The target is a bacterial protein containing a heavy-metal-associated domain, and the sequence used here may be just one domain of it. The binder is a nanobody of 118 residues.

Target sequence: MKKNLLILILFFSSVFSQDSNLEVEKDQLVVEVSGMVCAMCAFGIQEGLSELSFLNEKAYKDDGINIDLDTQMIYIPIDLSKKIDEWEAIQIINDAGYDTVAIYTNFDGNKIEKKTIPKLVG

Starting nanobody: QVQLVESGGGLVQPGGSLRLSCAASGFTFTKAFFNWYRQVPGQGLEWVTSIGRRGKTLYADSVKGRFTVSRDNPKSTVSLQMNSLKPEDTGVYYCMAAEFGRGFIEHWGQGTQVTVSS

Computed backbone of the complex, before any changes:
């Protein structure tokens, strides 16, 4: 059992090892974008997202909205006591001129959920 | 109707200081974040600094520690305090306002000349 499981894990790890080491906290909304290539671009998106109705204001004040330009990931601190409207974040990013590729959540704390976002047709 | 007017440029010696001002009208000032760009002779347009609606700032490495951006919402003005000026800071400085809405709406001023020379 363990010997076969190790082989399967190594095989699956080899096949799926190209996945990022993405960590998604229970109180995070993680958004994958495309076209975000500069610090000023990231600043503009952060300015838009700072107005989210479900933003965790304390976490935002303490740590801001983290953006990883290399992975094209935006890490949004959210307030779980509020209605989490993922579409609100997508619209802000699209209004800033960038495509949203996927959204990642971990609301149960046990599993990262990925939602692939279709390209908006205006 | 929408207008951004830069002022405060001039000739200064290396090591000197200037304070630029950007007066805004014709849009809701508090809904915009502001940027300073400069056109350096013989080079393209270079981003200098940004200031957000809540006062968060970001600076280019070449000016960090020497330049300070601020905004005065009641007066609808943005200021750029430039200290320890160097000849390579010479250029035309532009104020740019980005409004949030459906896509960014960018408004540009006409620029103010800064010359750092002995």
């Amino acid at each position: 059992m363990k010997k076969n499981l190790l082989i399967l894990i190594l095989f699956f790890s080899s096949v799926f090892s190209q996945d990022s080491n993405l960590e998604v906290e229970k109180d995070q909304l993680v958004v994958e974008v495309s076209g975000m290539v500069c610090a000023m671009c990231a600043f503009g998106i952060q300015e838009g997202l700072s107005e989210l109705s479900f933003l965790n204001e304390k976490a935002y004040k303490d740590d801001g909205i983290n953006i990883d330009l290399d992975t094209q990931m935006i890490y949004i601190p959210i307030d779980l006591s509020k209605k989490i409207d993922e579409w609100e974040a997508i619209q802000i990013i699209n209004d800033a001129g960038y495509d949203t590729v996927a959204i990642y959540t971990n609301f149960d704390g046990n599993k990262i959920e990925k939602k692939t976002i279709p390209k908006l047709v205006g | 109707q929408v207008q951004l007017v830069e002022s405060g440029g001039g000739l200064v010696q290396p090591g000197g200081s200037l304070r630029l001002s950007c007066a805004a009208s014709g849009f809701t000032f508090t809904k915009a974040f502001f940027n300073w760009y400069r056109q350096v002779p013989g080079q393209g347009l270079e981003w200098v600094t940004s200031i957000g609606r809540r006062g968060k700032t970001l600076y280019a490495d070449s000016v960090k520690g020497r330049f300070t951006v601020s905004r005065d919402n009641p007066k609808s003005t943005v200021s750029l305090q430039m200290n320890s000026l160097k000849p390579e800071d010479t250029g035309v400085y532009y104020c740019m306002a980005a409004e949030f809405g459906r896509g960014f709406i960018e408004h540009w001023g006409q620029g103010t000349q800064v010359t750092v020379s002995s």

The site centres on a helical stretch of the target that presents Ala39, Met40, Phe43, Gly44, Glu47 and Gly48, with Asp95 and Ala96 nearby. Every structure and binding effect described here is computed, not measured.

Residues are numbered sequentially along each chain, without an antibody numbering scheme, and belong to the nanobody unless marked as the target's. Each mutant is built on and compared with the template, the best design up to that point.

## Ile51Trp

What does Ile51Trp do to a CDR2 residue that only grazes target Phe43?

Prediction: The modelled interface deteriorates, and the starting design remains the template. The mutant has no reliable pose. Tryptophan may be too bulky for this part of CDR2.

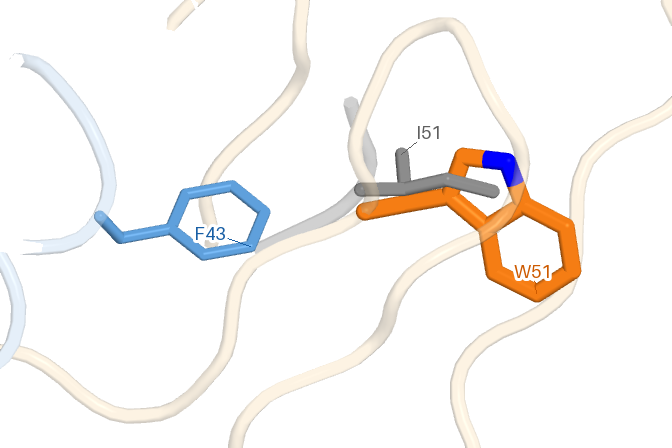
Ile51Trp beside target Phe43, with the old side chain gray, the new one orange and target residues blue. The close-ups each come from a single predicted structure, whose polar contacts are dashed; some don't hold up in repeat predictions, and the text doesn't count them.

## Ser50Leu/Ile51Asn/Lys56Met

Ser50 and Lys56 rest against target Phe43, which their CDR2 neighbour Ile51 brushes. How does Ser50Leu/Ile51Asn/Lys56Met fare?

Prediction: Predicted affinity falls, with no dependable placement on the target. Crowding at position 50, polarity at 51 or lost charge at 56 could each contribute.

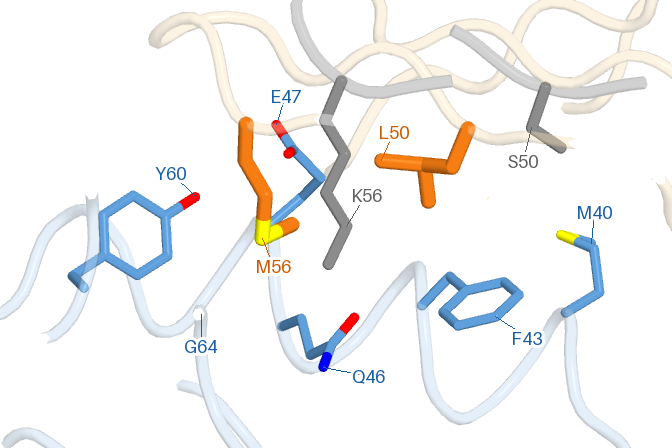
Lys56Met and Ser50Leu near target Met40, Phe43, Gln46 and Glu47.

## Gly52Gln

Gly52 in CDR2 lightly touches target Phe43 and Glu47. What follows from Gly52Gln?

Prediction: The substitution is predicted to diminish binding, and the pose becomes uncertain. Glycine probably lets the loop lie close to the helix, leaving little room for a side chain.

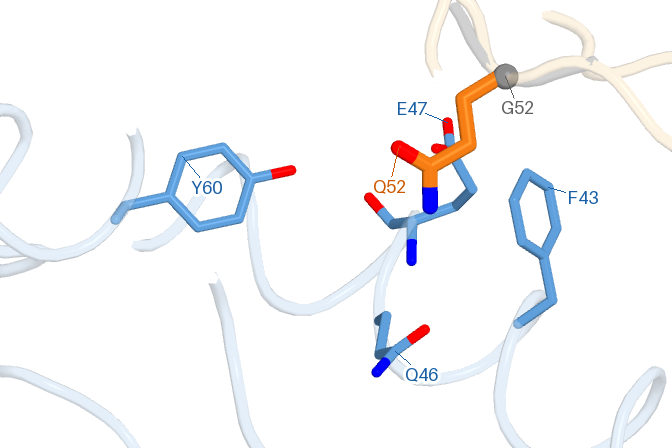
Gly52Gln laid onto the template's pose, with target Phe43, Gln46 and Glu47.

## Arg54Phe/Arg102Leu/Phe104Ala

Arg54 in CDR2 forms a salt bridge with target Glu57, hydrogen-bonds to the backbone of target Ser50 and lies against target Tyr60. In CDR3, Arg102 skims target Asp95, and Phe104 covers target Gly44 and Ala96. What comes of Arg54Phe/Arg102Leu/Phe104Ala?

Prediction: The modelled interface deteriorates, and no clear pose emerges. Removing positive charges near an acidic surface is a plausible cause, as is the lost aromatic packing.

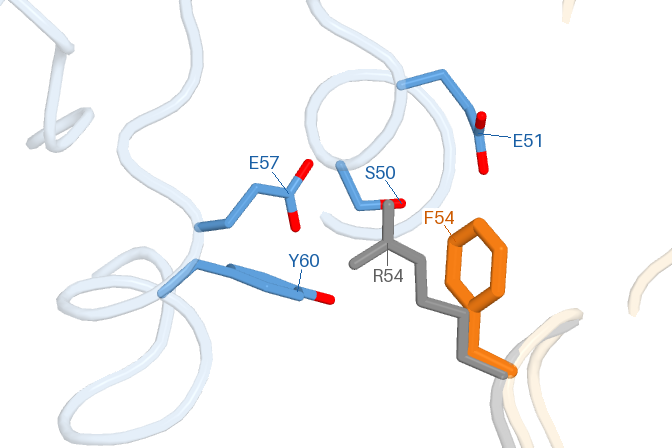
Arg54Phe laid onto the template's pose, with target Ser50, Glu57 and Tyr60.

## Phe100Tyr/Gly101Tyr/Phe104Arg

In CDR3, Phe100 sits on target Glu47 and Gly48, Gly101 grazes target Asp95, and Phe104 covers target Gly44 and Ala96. What does Phe100Tyr/Gly101Tyr/Phe104Arg do?

Prediction: Predicted affinity rises, and this mutant becomes the template. Tyr100 lies over target Gly44 and Gly48 and hydrogen-bonds to the backbone of that Gly44. Tyr101 makes no lasting contact, Arg104 just reaches target Asp95, and Arg53 gains a hydrogen bond to target Ser50.

Glycines leave a helix backbone exposed, which may suit a flat ring with a hydroxyl. The added positive charge may also help, but no substitution can be credited alone.

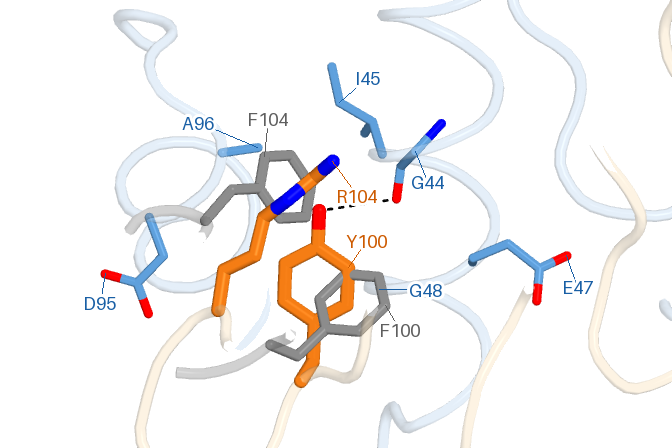
Phe100Tyr and Phe104Arg with target Gly44, Gly48, Asp95 and Ala96.

## Arg53Tyr/Lys56Met/Leu58Trp

Arg53 in CDR2 forms salt bridges with target Glu47 and Glu51 and hydrogen-bonds to target Ser50. Lys56 rests on target Phe43 and now hydrogen-bonds to target Gln46, while Leu58 meets target Ala39 and Phe43. How does Arg53Tyr/Lys56Met/Leu58Trp compare?

Prediction: The modelled interface deteriorates sharply, leaving no credible pose. Tyrosine and methionine cannot pair with carboxylates as the basic residues can, and tryptophan may overfill position 58.

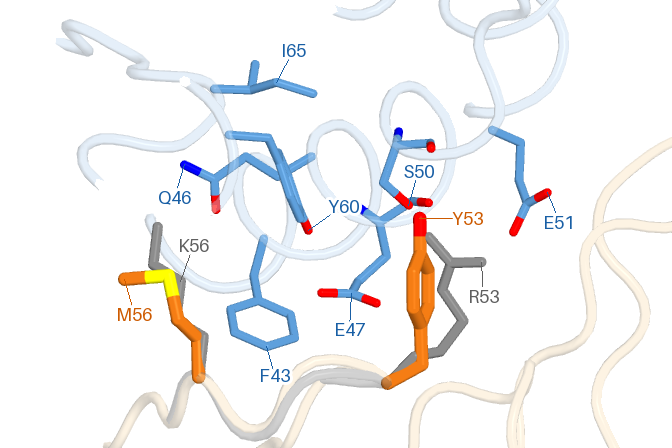
Arg53Tyr and Lys56Met laid onto the template's pose, with target Phe43, Gln46, Glu47 and Glu51.

## Phe33Thr/Gly52Ala/Leu58Gly

Phe33 in CDR1 lies across target Phe43, Gly44 and Glu47. Gly52 brushes the same helix, and Leu58 contacts target Ala39 and Phe43. What is the effect of Phe33Thr/Gly52Ala/Leu58Gly?

Prediction: Predicted affinity falls steeply, and the mutant cannot be placed reliably. Shrinking positions 33 and 58 probably strips hydrophobic cover from target Phe43, while alanine may crowd position 52.

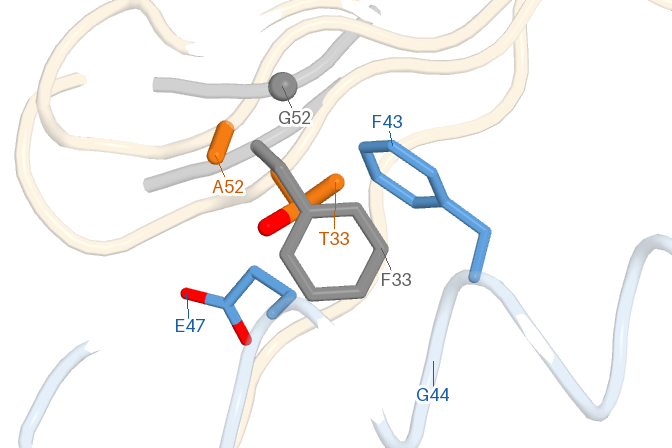
Phe33Thr and Gly52Ala with target Phe43, Gly44 and Glu47.

## Phe33Leu/Tyr100Phe/Gly103Ala

Phe33 and Tyr100 both lie on target Gly44, with Tyr100 bonding to its backbone. Gly103 in CDR3 now only skims target Asp95. What happens with Phe33Leu/Tyr100Phe/Gly103Ala?

Prediction: The combination is predicted to diminish binding greatly, and its pose is unresolved. It removes a ring and a hydroxyl and restricts a flexible glycine position, any of which might matter.

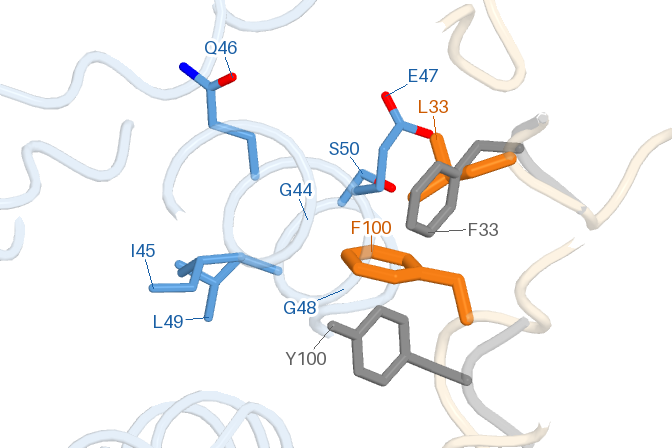
Tyr100Phe and Phe33Leu laid onto the template's pose, with target Gly44, Glu47 and Gly48.

## Phe33Leu/Arg54Gln/Arg104Leu

Phe33 spans target Phe43, Gly44 and Glu47, Arg54 now just leans on target Tyr60, and Arg104 grazes target Asp95. How does Phe33Leu/Arg54Gln/Arg104Leu turn out?

Prediction: There is a large fall in predicted affinity, with no trustworthy pose. Leucine may cover the helix less well than a flat ring, and even loosely engaged arginines could supply useful attraction.

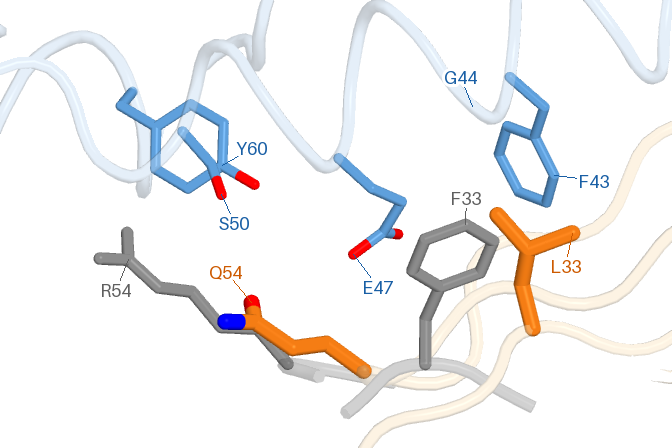
Phe33Leu and Arg54Gln with target Phe43, Gly44, Glu47 and Tyr60.

## Arg54Leu/Tyr100Lys/Gly103Phe

Arg54 touches target Tyr60, Tyr100 covers target Gly44 and Gly48, and Gly103 brushes target Asp95. What results from Arg54Leu/Tyr100Lys/Gly103Phe?

Prediction: The modelled interface deteriorates badly, and the nanobody finds no settled position. Lysine is probably a poor stand-in for a ring on the glycine patch, and phenylalanine may not fit at 103.

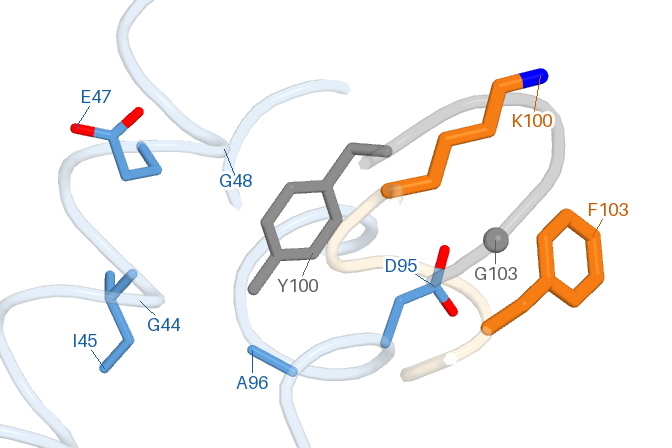
Tyr100Lys and Gly103Phe with target Gly44, Gly48, Asp95 and Ala96.

## Phe33Met/Ser50Ala/Arg54Thr

Phe33 and Ser50 both meet target Phe43, and Arg54 meets target Tyr60. What does Phe33Met/Ser50Ala/Arg54Thr bring?

Prediction: Predicted affinity falls a long way, and no firm pose remains. Methionine keeps position 33 hydrophobic but may lack the right shape, though the lost hydroxyl at 50 and charge at 54 are also candidates.

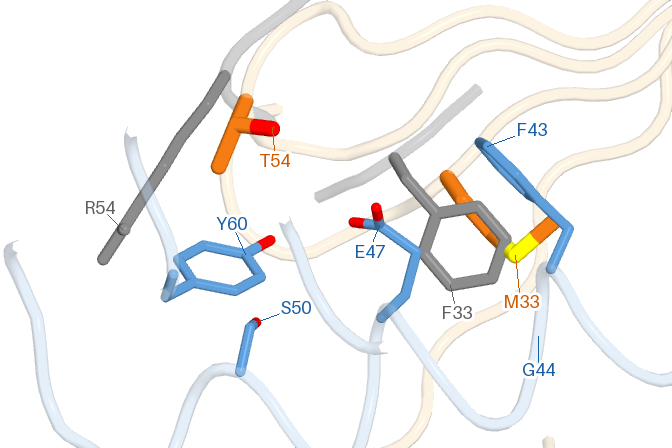
Phe33Met and Arg54Thr with target Phe43, Gly44, Glu47 and Tyr60.

## Gly103Leu

Gly103 has only slight contact with target Asp95. What does Gly103Leu do on its own?

Prediction: This single substitution is predicted to diminish binding severely, leaving the pose undetermined. The glycine's sparse contacts do not explain so large a loss. CDR3 may need its backbone flexibility, or may have no space for a side chain here.

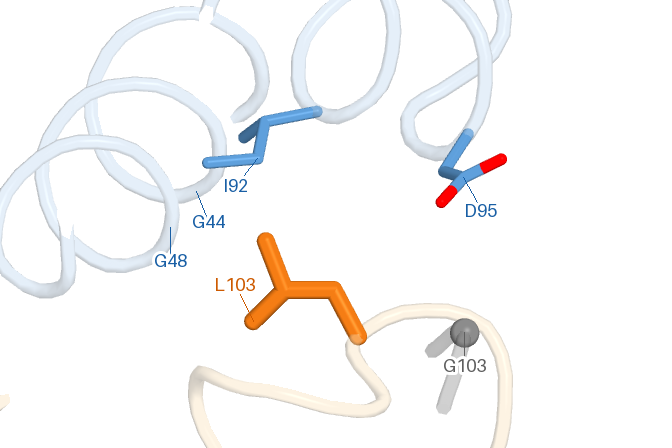
Gly103Leu laid onto the template's pose, with target Gly44, Gly48, Ile92 and Asp95.

## Lys56Met

Lys56 lies along target Phe43 and hydrogen-bonds to target Gln46. How does Lys56Met fare alone?

Prediction: The modelled interface deteriorates, with no convincing pose. Methionine offers a similarly long, flexible chain, so the loss probably comes from removing the charged, hydrogen-bonding tip.

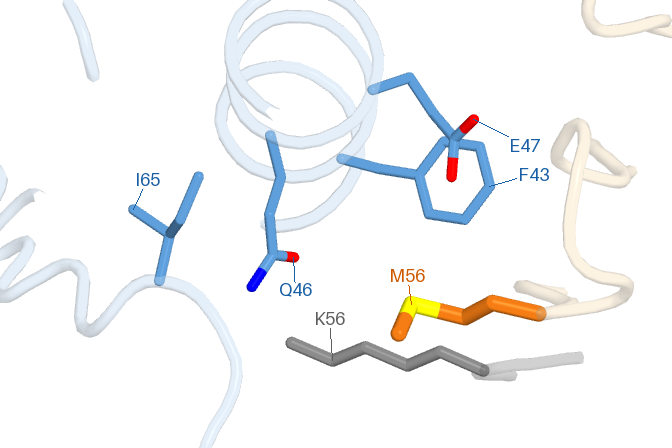
Lys56Met with target Phe43, Gln46 and Glu47.

## Ile51Met/Arg53Lys/Lys56Arg

Ile51 grazes target Phe43, Arg53 pairs with target Glu47 and Glu51, and Lys56 contacts target Phe43 and Gln46. What follows from Ile51Met/Arg53Lys/Lys56Arg?

Prediction: The set is predicted to boost binding, and it becomes the template. Arg56 keeps the lysine's contacts, packs against target Gln46 and adds a salt bridge to target Glu47. Lys53 holds the salt bridge to target Glu51 and hydrogen bonds to target Glu47 and Ser50, but has no salt bridge to that Glu47. Met51 still only grazes target Phe43.

Arginine's longer reach and broad charged tip may explain the gain, although Lys56Arg is not tested alone.

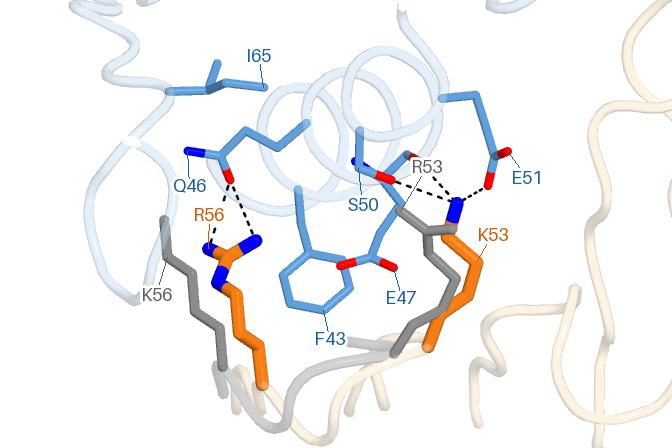
Arg53Lys and Lys56Arg with target Phe43, Gln46, Glu47, Ser50 and Glu51.

## Gly52Asp/Arg54Gly/Tyr100Phe

Gly52 skims target Phe43 and Glu47, and Arg54 has no persistent contact in this template. Tyr100 rests on target Gly48 and bonds to the backbone of target Gly44. What comes of Gly52Asp/Arg54Gly/Tyr100Phe?

Prediction: Predicted affinity falls heavily, and the pose is no longer dependable. Aspartate would put bulk and negative charge near target Glu47, while the other substitutions remove a positive charge and a hydroxyl.

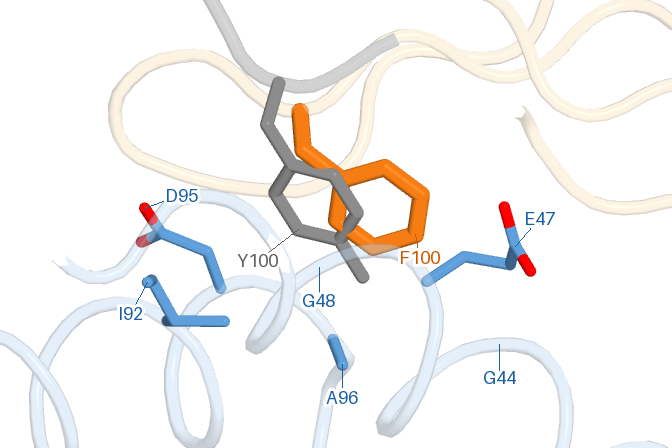
Tyr100Phe laid onto the template's pose, with target Gly44, Glu47 and Gly48.

## Ser50Arg/Arg56Phe/Leu58Val

Ser50, Arg56 and Leu58 surround target Phe43, and Arg56 also binds target Gln46 and Glu47. How does Ser50Arg/Arg56Phe/Leu58Val compare?

Prediction: The modelled interface deteriorates markedly, without a reliable pose. Phenylalanine cannot make the polar bonds of Arg56, arginine may be too large at 50, and valine has less reach than leucine.

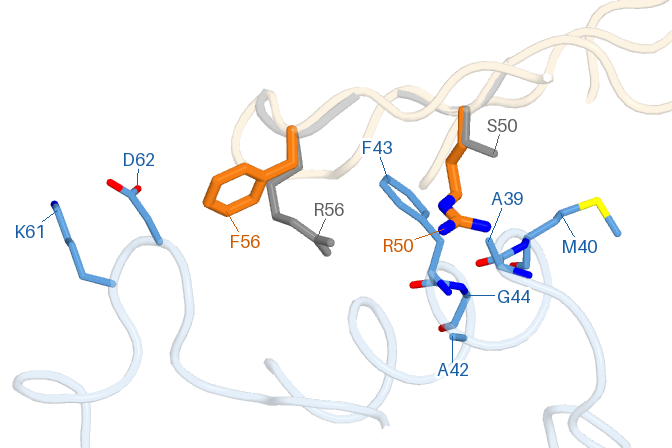
Arg56Phe and Ser50Arg laid onto the template's pose, with target Ala39, Met40, Phe43 and Asp62.

## Ser50Phe/Leu58Ala/Tyr100Leu

Ser50 touches target Phe43, Leu58 touches target Ala39 and Phe43, and Tyr100 engages target Gly44 and Gly48. What is the effect of Ser50Phe/Leu58Ala/Tyr100Leu?

Prediction: These substitutions are predicted to diminish binding substantially, and placement is uncertain. A ring at 50 may crowd target Phe43, while the smaller residues at 58 and 100 probably leave gaps.

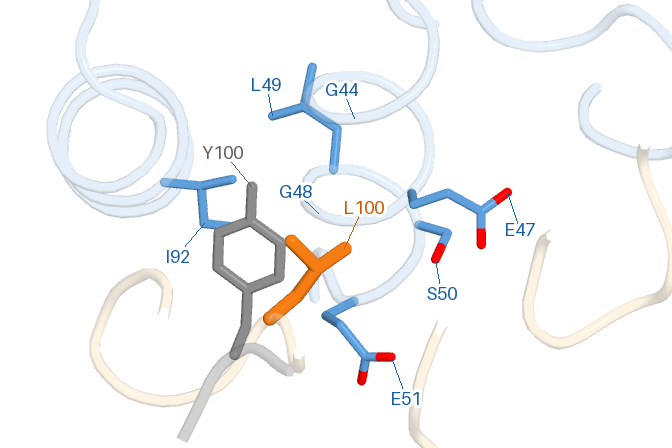
Tyr100Leu laid onto the template's pose, with target Gly44, Glu47 and Gly48.

## Gly52Lys/Arg54Gly/Arg56Ile

Gly52 brushes target Phe43 and Glu47, Arg54 has no regular partner, and Arg56 contacts target Phe43, Gln46 and Glu47. What happens with Gly52Lys/Arg54Gly/Arg56Ile?

Prediction: Predicted affinity falls sharply, and no pose is well supported. Isoleucine cannot form the salt bridge at 56, and lysine may not fit at 52 despite its suitable charge.

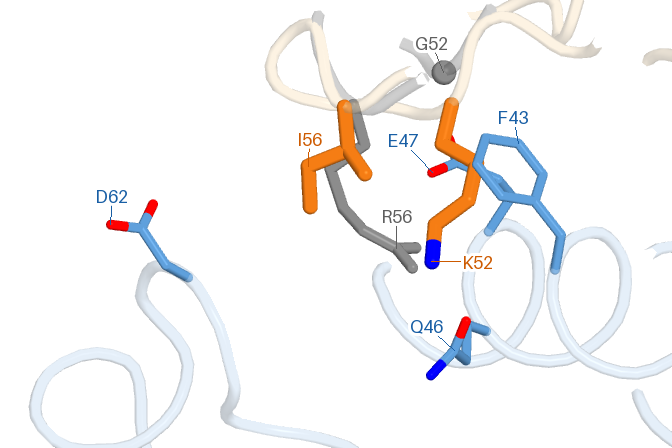
Arg56Ile and Gly52Lys laid onto the template's pose, with target Phe43, Gln46, Glu47 and Asp62.

## Glu99Arg

Glu99 in CDR3 makes no sustained contact with the target. What does Glu99Arg do?

Prediction: The modelled interface improves greatly, and the mutant becomes the template. Arg99 forms a salt bridge with target Glu51. Lys53 gives up its own salt bridge to that residue and forms one with target Glu47, which it no longer packs against. Tyr100 loses its backbone hydrogen bond but packs on target Gly44 and Asp95.

Reversing the charge probably turns repulsion into attraction. A position with no contacts can thus be worth changing when it lies within reach of a charged partner.

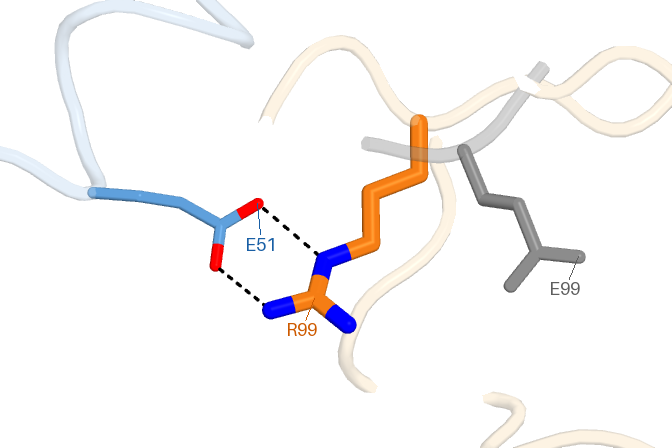
Glu99Arg with target Glu51.

## What the target wants

The best design overall carries Ile51Met/Arg53Lys/Lys56Arg/Glu99Arg/Phe100Tyr/Gly101Tyr/Phe104Arg. Its predicted affinity is far above that of the start, and its interface is modelled with confidence.

Final nanobody: QVQLVESGGGLVQPGGSLRLSCAASGFTFTKAFFNWYRQVPGQGLEWVTSMGKRGRTLYADSVKGRFTVSRDNPKSTVSLQMNSLKPEDTGVYYCMAARYYRGRIEHWGQGTQVTVSS

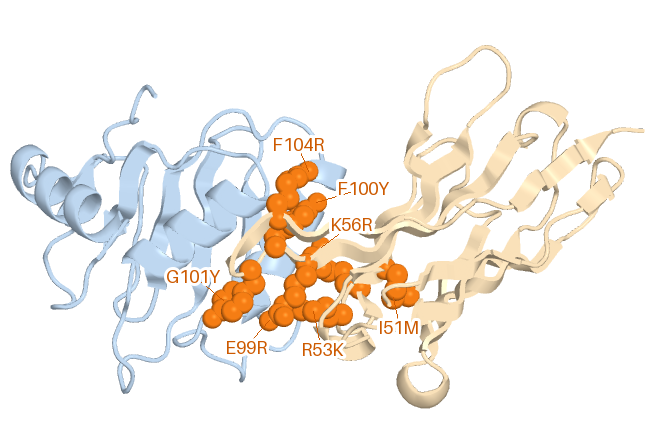
The final complex, with the target pale blue, the binder pale orange and side chains that differ from the start as orange spheres.

The predictions favor a closely fitted hydrophobic centre. Phe33, a small Ser50 and Leu58 gather around target Phe43, while framework Trp47 rests on target Met40. Tyr100 covers target Gly44, Asp95 and Ala96. In the final model, Tyr101 lies against target Glu51 and Ile92 and hydrogen-bonds to target Glu88.

Around that centre, they favor long, basic side chains. Lys53 and Arg56 pair with target Glu47, Arg99 with target Glu51, and Arg54 with target Asp63. Arg102, Gly103 and Arg104 all hydrogen-bond to target Asp95.

They disfavor replacing Gly52 or Gly103, putting tryptophan at 51, removing the charge at 56 and keeping an acid at 99. Losing the ring at 33, enlarging Ser50 and replacing Leu58 or Tyr100 also look unfavorable, though that evidence comes only from combined substitutions.